Student: The target is a DUF4268 domain-containing protein from Lachnospiraceae, possibly just one domain of it: MTLSIGSSACYISLSQIRKYGHVIVEWYISDDKDLYHKFFDNKDAIETEMGVQLEWNELPEKKASRILVCKDVDFDNKEKWSEQFDWMMDMAMKMKKAFKKYL

The starting binder is a nanobody: EVQLVESGGGLVQTGGSLRLSCTASGSISSFIFMGWYRQVPGTQYELVAGITGSGRAFYEDSVKGRFTISRDNAKNTLYLQMNSLKPEDTGMYYCAGIGKKGFKMSWGQGTQVTVSS

Predicted complex (target, then binder):
């Protein structure tokens, strides 16, 4: 399941992986390794601004690159769905602000 | 499928105010998230403001303190109060909602906001 908040070349994806108990917030780059490396060159500044460490996946064997943060969640607890979505929105807004500086 | 219809756009001078409304064909309490997006033609869609099912509001930095998102579940309506408008706020404004199941997006048709100097 995916929510796009971003551009045609890049977008932010919000995903649920129920089988593994994860929610994921991801900056997706469809086909631009130079842009990936530009972001990576500023990794420390981006992570400091966001207050989290990110998983940096260039994926040199694929067109796309993916930069993400995950959180463990209990999907069977429906009372926590709003809280989980609030966290995903917090991360997405921080990610947008931090990454847009280097577009 | 819940349909969304925006209204309240128009032409206003710099420093002016507008209030956008987004009326749903069904209950807006079925959304885990509702938001306002804007686009200047030829550019990307930008999330301007959002409100979650818990009632938490999220704002783009450029509108913080000037815009207020709110909802009225009894009227099935989402609002965007836009104060201290600037020419850079000009664009097509879209209402959107995300369903609790499947994160499915519903989009309105848009309403134009034009801020003159």

How does it sit on the target?

Tutor: Mostly against a helical face. Binder I32 and F33 in CDR1 and F103 in CDR3 cover a hydrophobic patch around target F85. In CDR2, T52 and S54 hydrogen-bond to target D86, R56 forms a salt bridge with target D90, and F58 lies against target M89 and D90. From the framework, Q44 reaches target S7 and E60 pairs with target K96. Numbering is sequential along each chain and follows no antibody scheme. These structures, and all changes in binding, are predictions rather than measurements.

Student: What happens with the binder mutations T52W and F103Y? T52 bonds to target D86, while F103 touches target M1, Q16, F85 and M88.

Tutor: Predicted affinity is far lower, so the starting design remains the incumbent, the best so far. The model cannot place this variant reliably. Tryptophan may crowd a site suited to a small hydroxyl, and tyrosine may bury a polar group, but their effects cannot be separated.

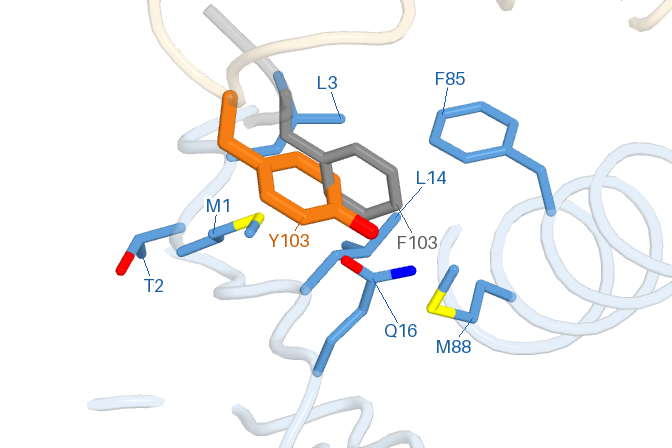
F103Y, overlaid on the earlier pose near target M1, Q16, F85 and M88, with the old side chain gray, the new one orange and target residues blue. In every panel, a dashed line is a polar contact in that particular model; the text follows the consensus of the predictions, so the two can differ.

Student: And G102I with M105F? Neither CDR3 residue has a steady target contact.

Tutor: The pair is predicted to bind worse and is dropped. No dependable pose emerges, so contacts cannot explain it. Perhaps the added bulk, or losing glycine's flexibility, alters the loop.

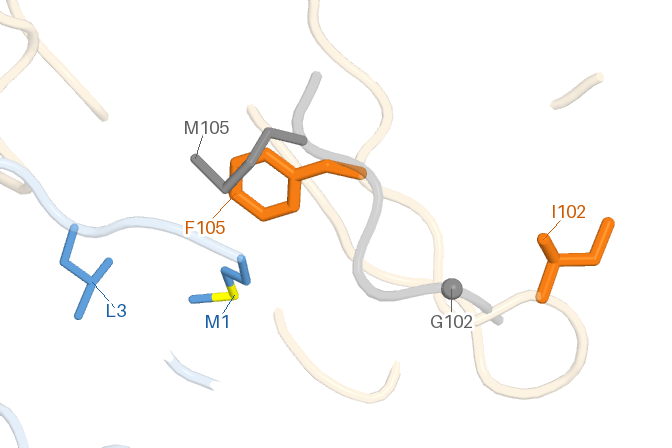
M105F and G102I, with target M1 and L3.

Student: What about I32M and G102S? I32 rests against target W81 and F85, and G102 has no lasting partner.

Tutor: Predicted affinity is about the same, and the incumbent stays. M32 keeps target F85 but loses W81, S102 gains no partner, and binder F103 loses target M88. Those particular contacts seem to have some slack.

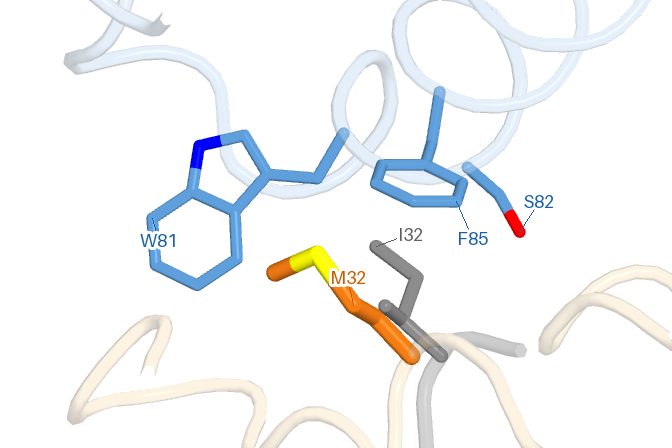
I32M beside target W81, S82 and F85.

Student: Next come F58Y and I98L. F58 lies against target M89 and D90, and I98, in CDR3, only grazes target F85.

Tutor: This variant is predicted to bind far better and becomes the incumbent. Y58 keeps target M89, reaches M93 and hydrogen-bonds to D90, while L98 settles against target M1 and F85. Binder I32 and S54 gain contacts with target S82, and binder L47 with target L3, though T52 loses its packing against target D86.

Tyrosine plausibly suits a site where methionines adjoin a carboxylate, offering a ring to the former and a hydroxyl to the latter. Leucine branches farther from the backbone than isoleucine and may fit the patch better. Neither mutation can take the credit alone.

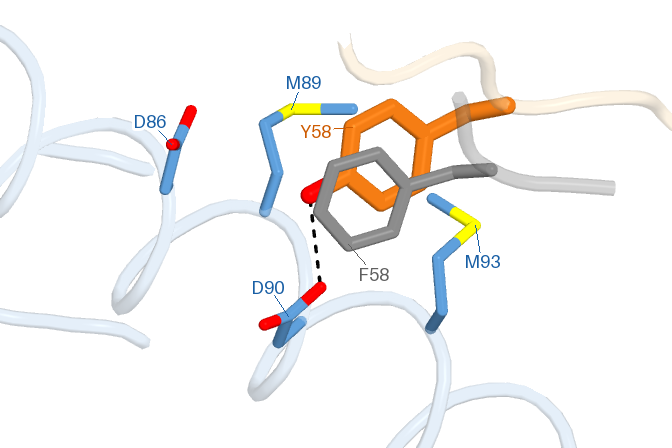
F58Y among target D86, M89, D90 and M93.

Student: From there, what do S54T and Y58M do? S54 bonds to target S82 and D86, and Y58 has the contacts you just described.

Tutor: They are predicted to destabilize the complex greatly, and neither is kept. The pose becomes uncertain. Methionine cannot replace tyrosine's hydrogen bond, and threonine's extra methyl may crowd CDR2.

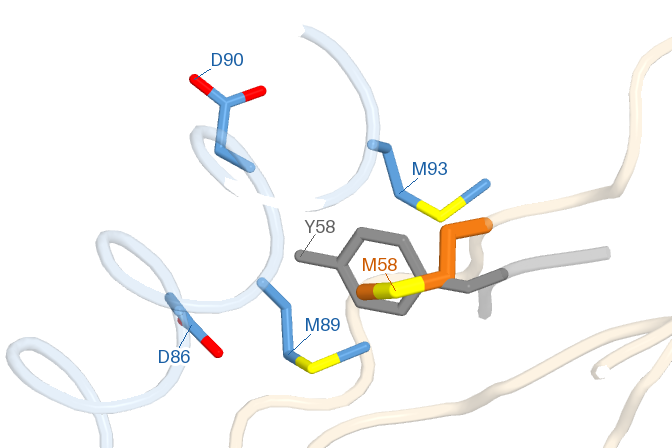
Y58M with target D86, M89, D90 and M93.

Student: How about R56K and K100L? R56 touches target D86 and pairs with D90, while K100, in CDR3, leans on target W81.

Tutor: Predicted binding is essentially unchanged, so the incumbent holds. K56 keeps the salt bridge but loses target D86, and L100 still meets target W81. Apparently either positive residue serves at 56, and the contact at 100 depends on carbon atoms more than charge.

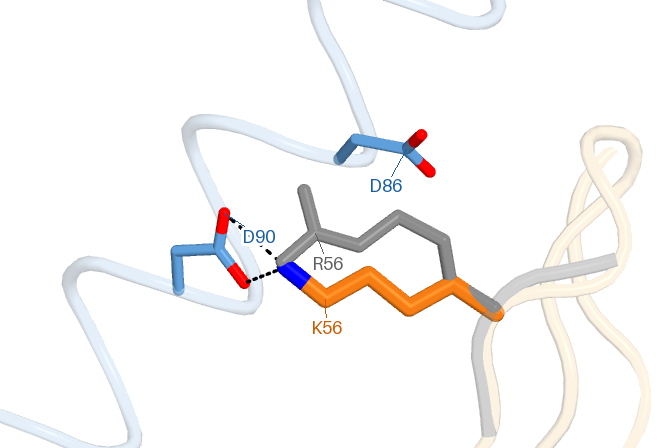
R56K near target D86 and D90.

Student: Suppose the mutations are F33L and K100I. In the incumbent, F33 touches target M1, F85 and M89, and K100 touches target W81.

Tutor: By the model, that variant is much less likely to bind, and it is set aside with no trustworthy pose. Leucine may underfill the aromatic ring's space. Position 100 appears to tolerate leucine, which casts suspicion on F33L, although isoleucine's different branching could matter too.

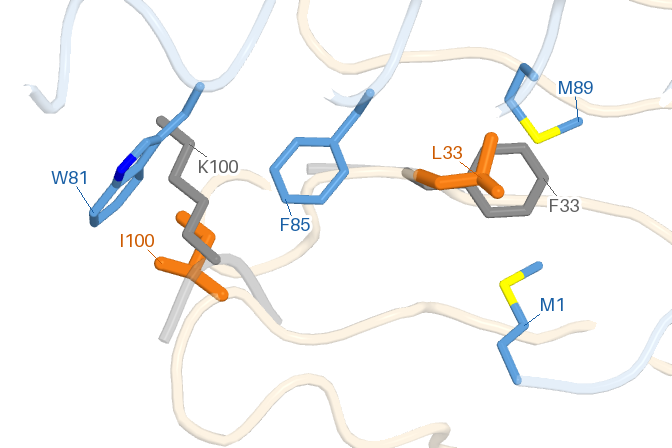
F33L and K100I with target M1, W81, F85 and M89.

Student: What of Y58F with L98W? Y58 bonds to target D90 beside M89 and M93, and L98 contacts target M1 and F85.

Tutor: Predicted affinity falls far below the incumbent's, and the placement is unresolved. Phenylalanine gives up the hydroxyl, yet the starting design docks with F58, so an oversized tryptophan at 98 may well contribute.

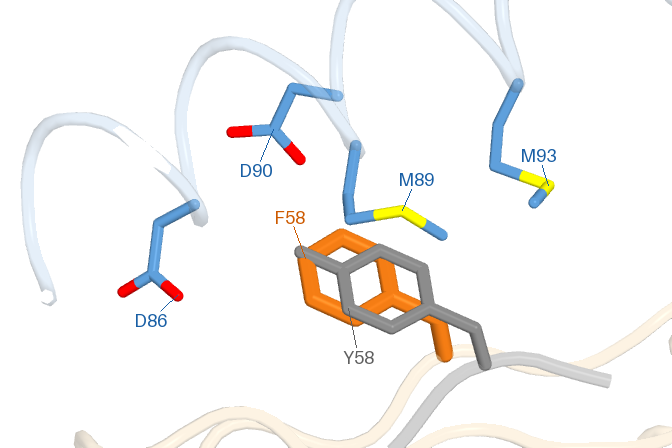
Y58F beside target D86, M89, D90 and M93.

Student: And S54Q with Y58R, replacing the residues that hydrogen-bond to target S82, D86 and D90?

Tutor: The variant is predicted to bind far worse, with no clear docking arrangement. Arginine might look attractive near aspartates, but it may not reproduce the ring's fit against the methionines. Glutamine may also be too long for serine's place.

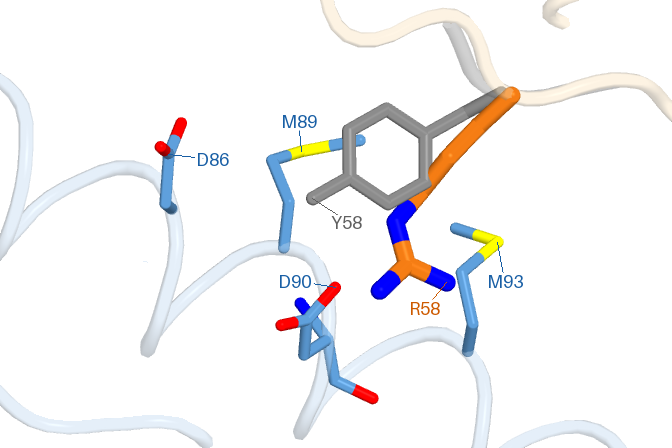
Y58R, overlaid on the earlier pose, with target D86, M89, D90 and M93.

Student: Y58G and F103R change two aromatics. Y58 meets target M89, D90 and M93, while F103 now meets target S15, Q16, F85 and M88. What follows?

Tutor: A large predicted destabilization, leaving the incumbent in place. New contacts cannot be assigned. Glycine removes a side chain and arginine brings charge to a largely nonpolar site, and either could be costly.

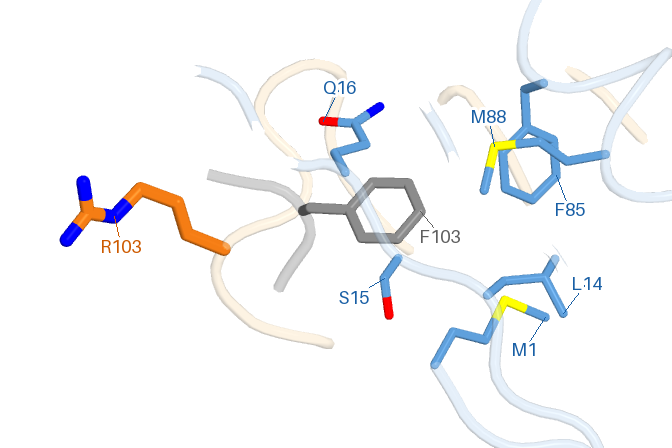
F103R, overlaid on the earlier pose, near target S15, Q16, F85 and M88.

Student: What if Y58M comes with G99D? Y58 has those same partners, and G99, in CDR3, has no steady one.

Tutor: Predicted affinity is much lower, and the model settles on no pose. Besides the loss of tyrosine's ring and hydroxyl, aspartate might strain the loop or bury a charge.

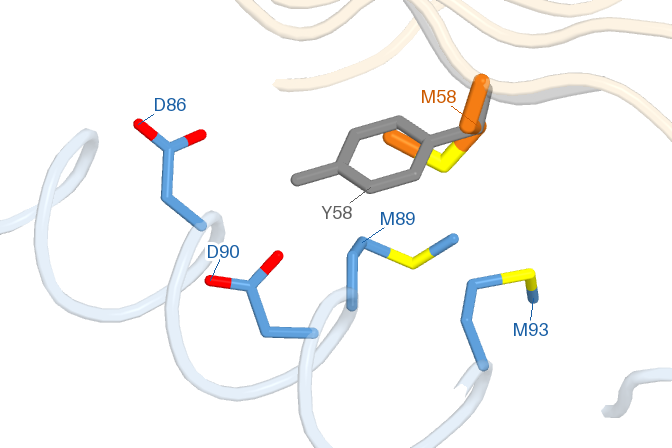
Y58M near target D86, M89, D90 and M93.

Student: How do F33L and Y58F fare together? Both old rings touch target M89, with F33 also on target M1 and F85, and Y58 on D90 and M93.

Tutor: They make binding far less likely, by the model, and leave the pose in doubt. Both variants carrying F33L fare badly, which suggests that its ring matters, although neither isolates it.

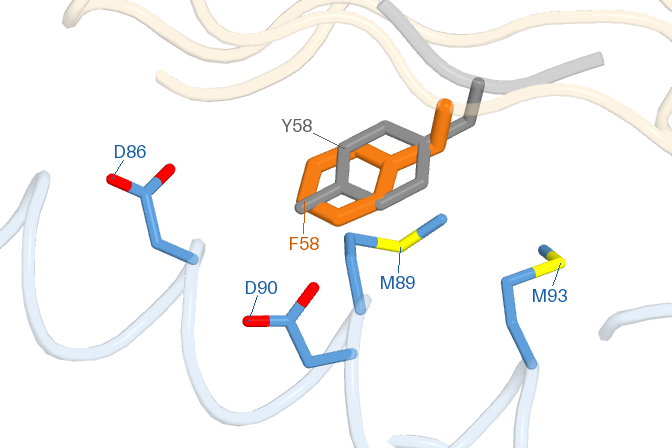
Y58F with target D86, M89, D90 and M93.

Student: Then S54R and Y58E? S54 bonds to target S82 and D86, and Y58 to target D90.

Tutor: These are predicted to destabilize the complex severely. Without a reliable structure the reasons are tentative, but glutamate would put negative charge near the target's aspartates, and arginine may not fit at 54.

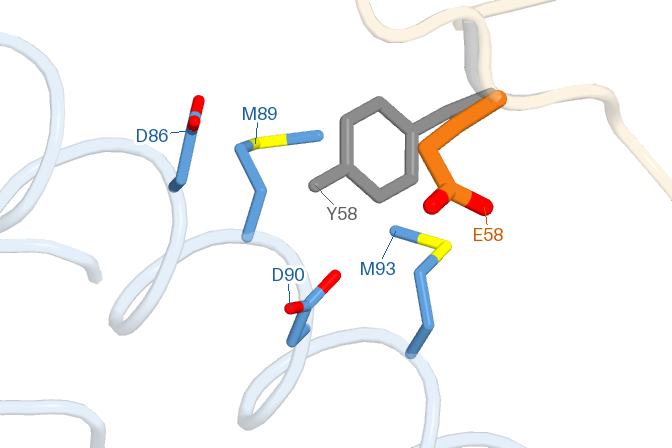
Y58E, overlaid on the earlier pose, among target D86, M89, D90 and M93.

Student: Consider T52H and S54Y. Both old hydroxyls bond to target D86, with T52 also touching target F85 and S54 bonding to target S82.

Tutor: The pair is predicted to bind much worse, and its position is uncertain. Two bulky rings probably cannot reproduce the close hydrogen bonding of two small side chains.

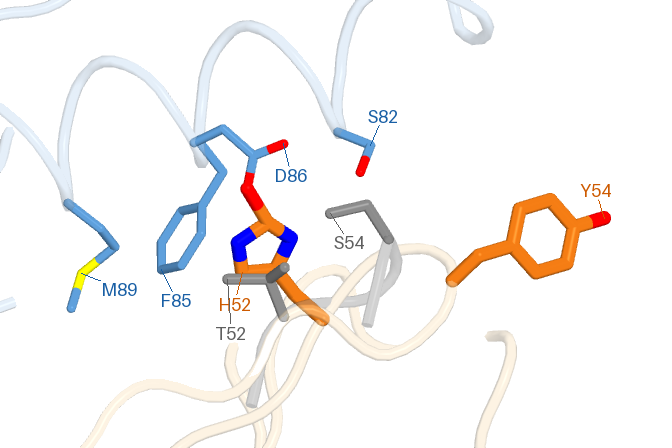
T52H and S54Y with target S82, F85, D86 and M89.

Student: And Y58M with K100V? Y58 sits on target M89, D90 and M93, and K100 on target W81.

Tutor: Predicted affinity is far lower, with no convincing pose, so the incumbent still carries just F58Y and I98L. Every replacement of Y58 so far accompanies a large loss. That points to tyrosine's importance, though a second mutation is always present.

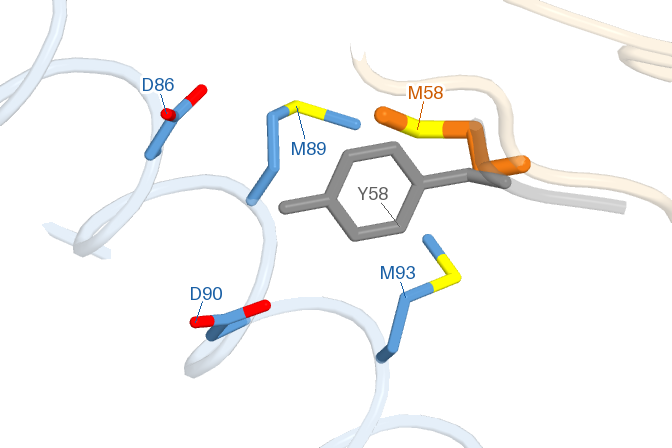
Y58M beside target D86, M89, D90 and M93.

Student: What about R56K with K101E? R56 contacts target D86 and D90, and K101, in CDR3, lies close to target K78.

Tutor: Predicted affinity is higher, and this variant becomes the incumbent. K56 keeps the bridge to target D90, while E101 forms one with target K78 and rests against W81. Turning repulsion into attraction is the likely reason, since R56K brings no evident gain when paired with K100L, but K101E is not tested alone.

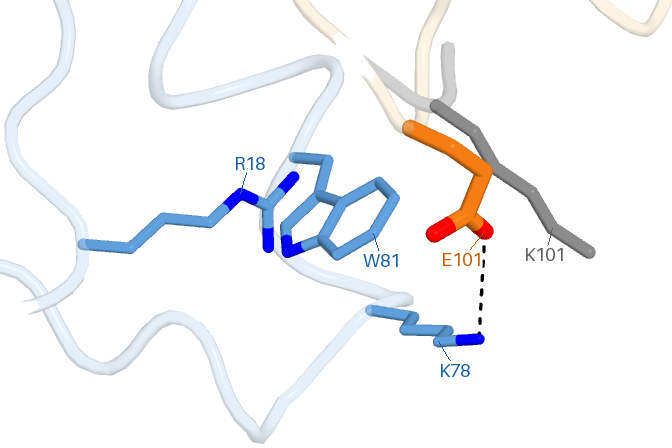
K101E with target R18, K78 and W81.

Student: On that design, what do T52S and G53S do? T52 touches target F85 and bonds to D86, and G53 just brushes target S82.

Tutor: The variant is predicted to bind about equally well and is not carried forward. S52 preserves both contacts, suggesting that a small hydroxyl is enough. S53 adds a hydrogen bond to target S82, which may merely repay the cost of displacing water.

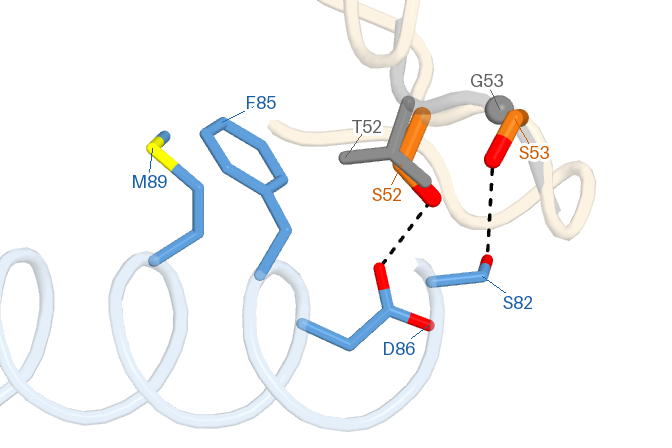
T52S and G53S near target S82, F85, D86 and M89.

Student: Which design comes out best overall?

Tutor: The one carrying R56K, F58Y, I98L and K101E. It is predicted to bind far better than the start, with moderate confidence in the modelled interface. Its sequence is: EVQLVESGGGLVQTGGSLRLSCTASGSISSFIFMGWYRQVPGTQYELVAGITGSGKAYYEDSVKGRFTISRDNAKNTLYLQMNSLKPEDTGMYYCAGLGKEGFKMSWGQGTQVTVSS

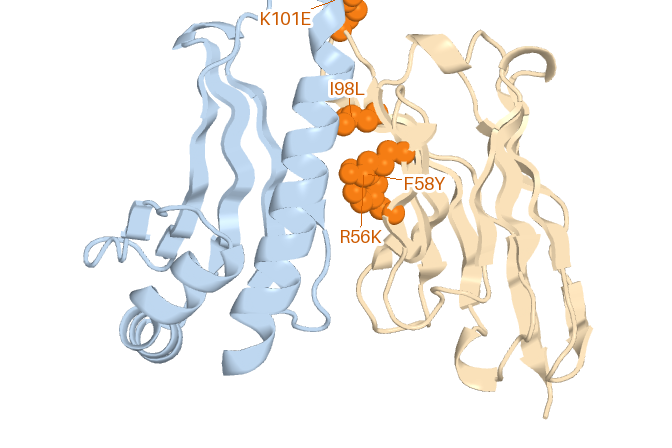
The whole final complex, with the target pale blue, the binder pale orange and side chains that differ from the start as orange spheres.

Student: So what does this target want from a binder?

Tutor: The predictions favor hydrophobic cover for target W81, F85 and M89: aromatic rings at binder 33 and 103, leucine at 98, and isoleucine or methionine at 32. At binder 58 they favor tyrosine, which meets target M89 and M93 while hydrogen-bonding to D90. Small hydroxyl residues at binder 52 and 54 suit target D86.

Around that core, they favor complementary charges: lysine or arginine at binder 56 for target D90, and glutamate at binder 101 for target K78. Binder E60 also pairs with target K96, though it is never varied. At binder 100, either lysine or leucine can lie against target W81.

They argue against bulky residues at binder 52 and 54, tryptophan at 98, removing the rings at 33, 58 or 103, and placing like charges together. Because the mutations all come in pairs, each single-position preference remains an inference.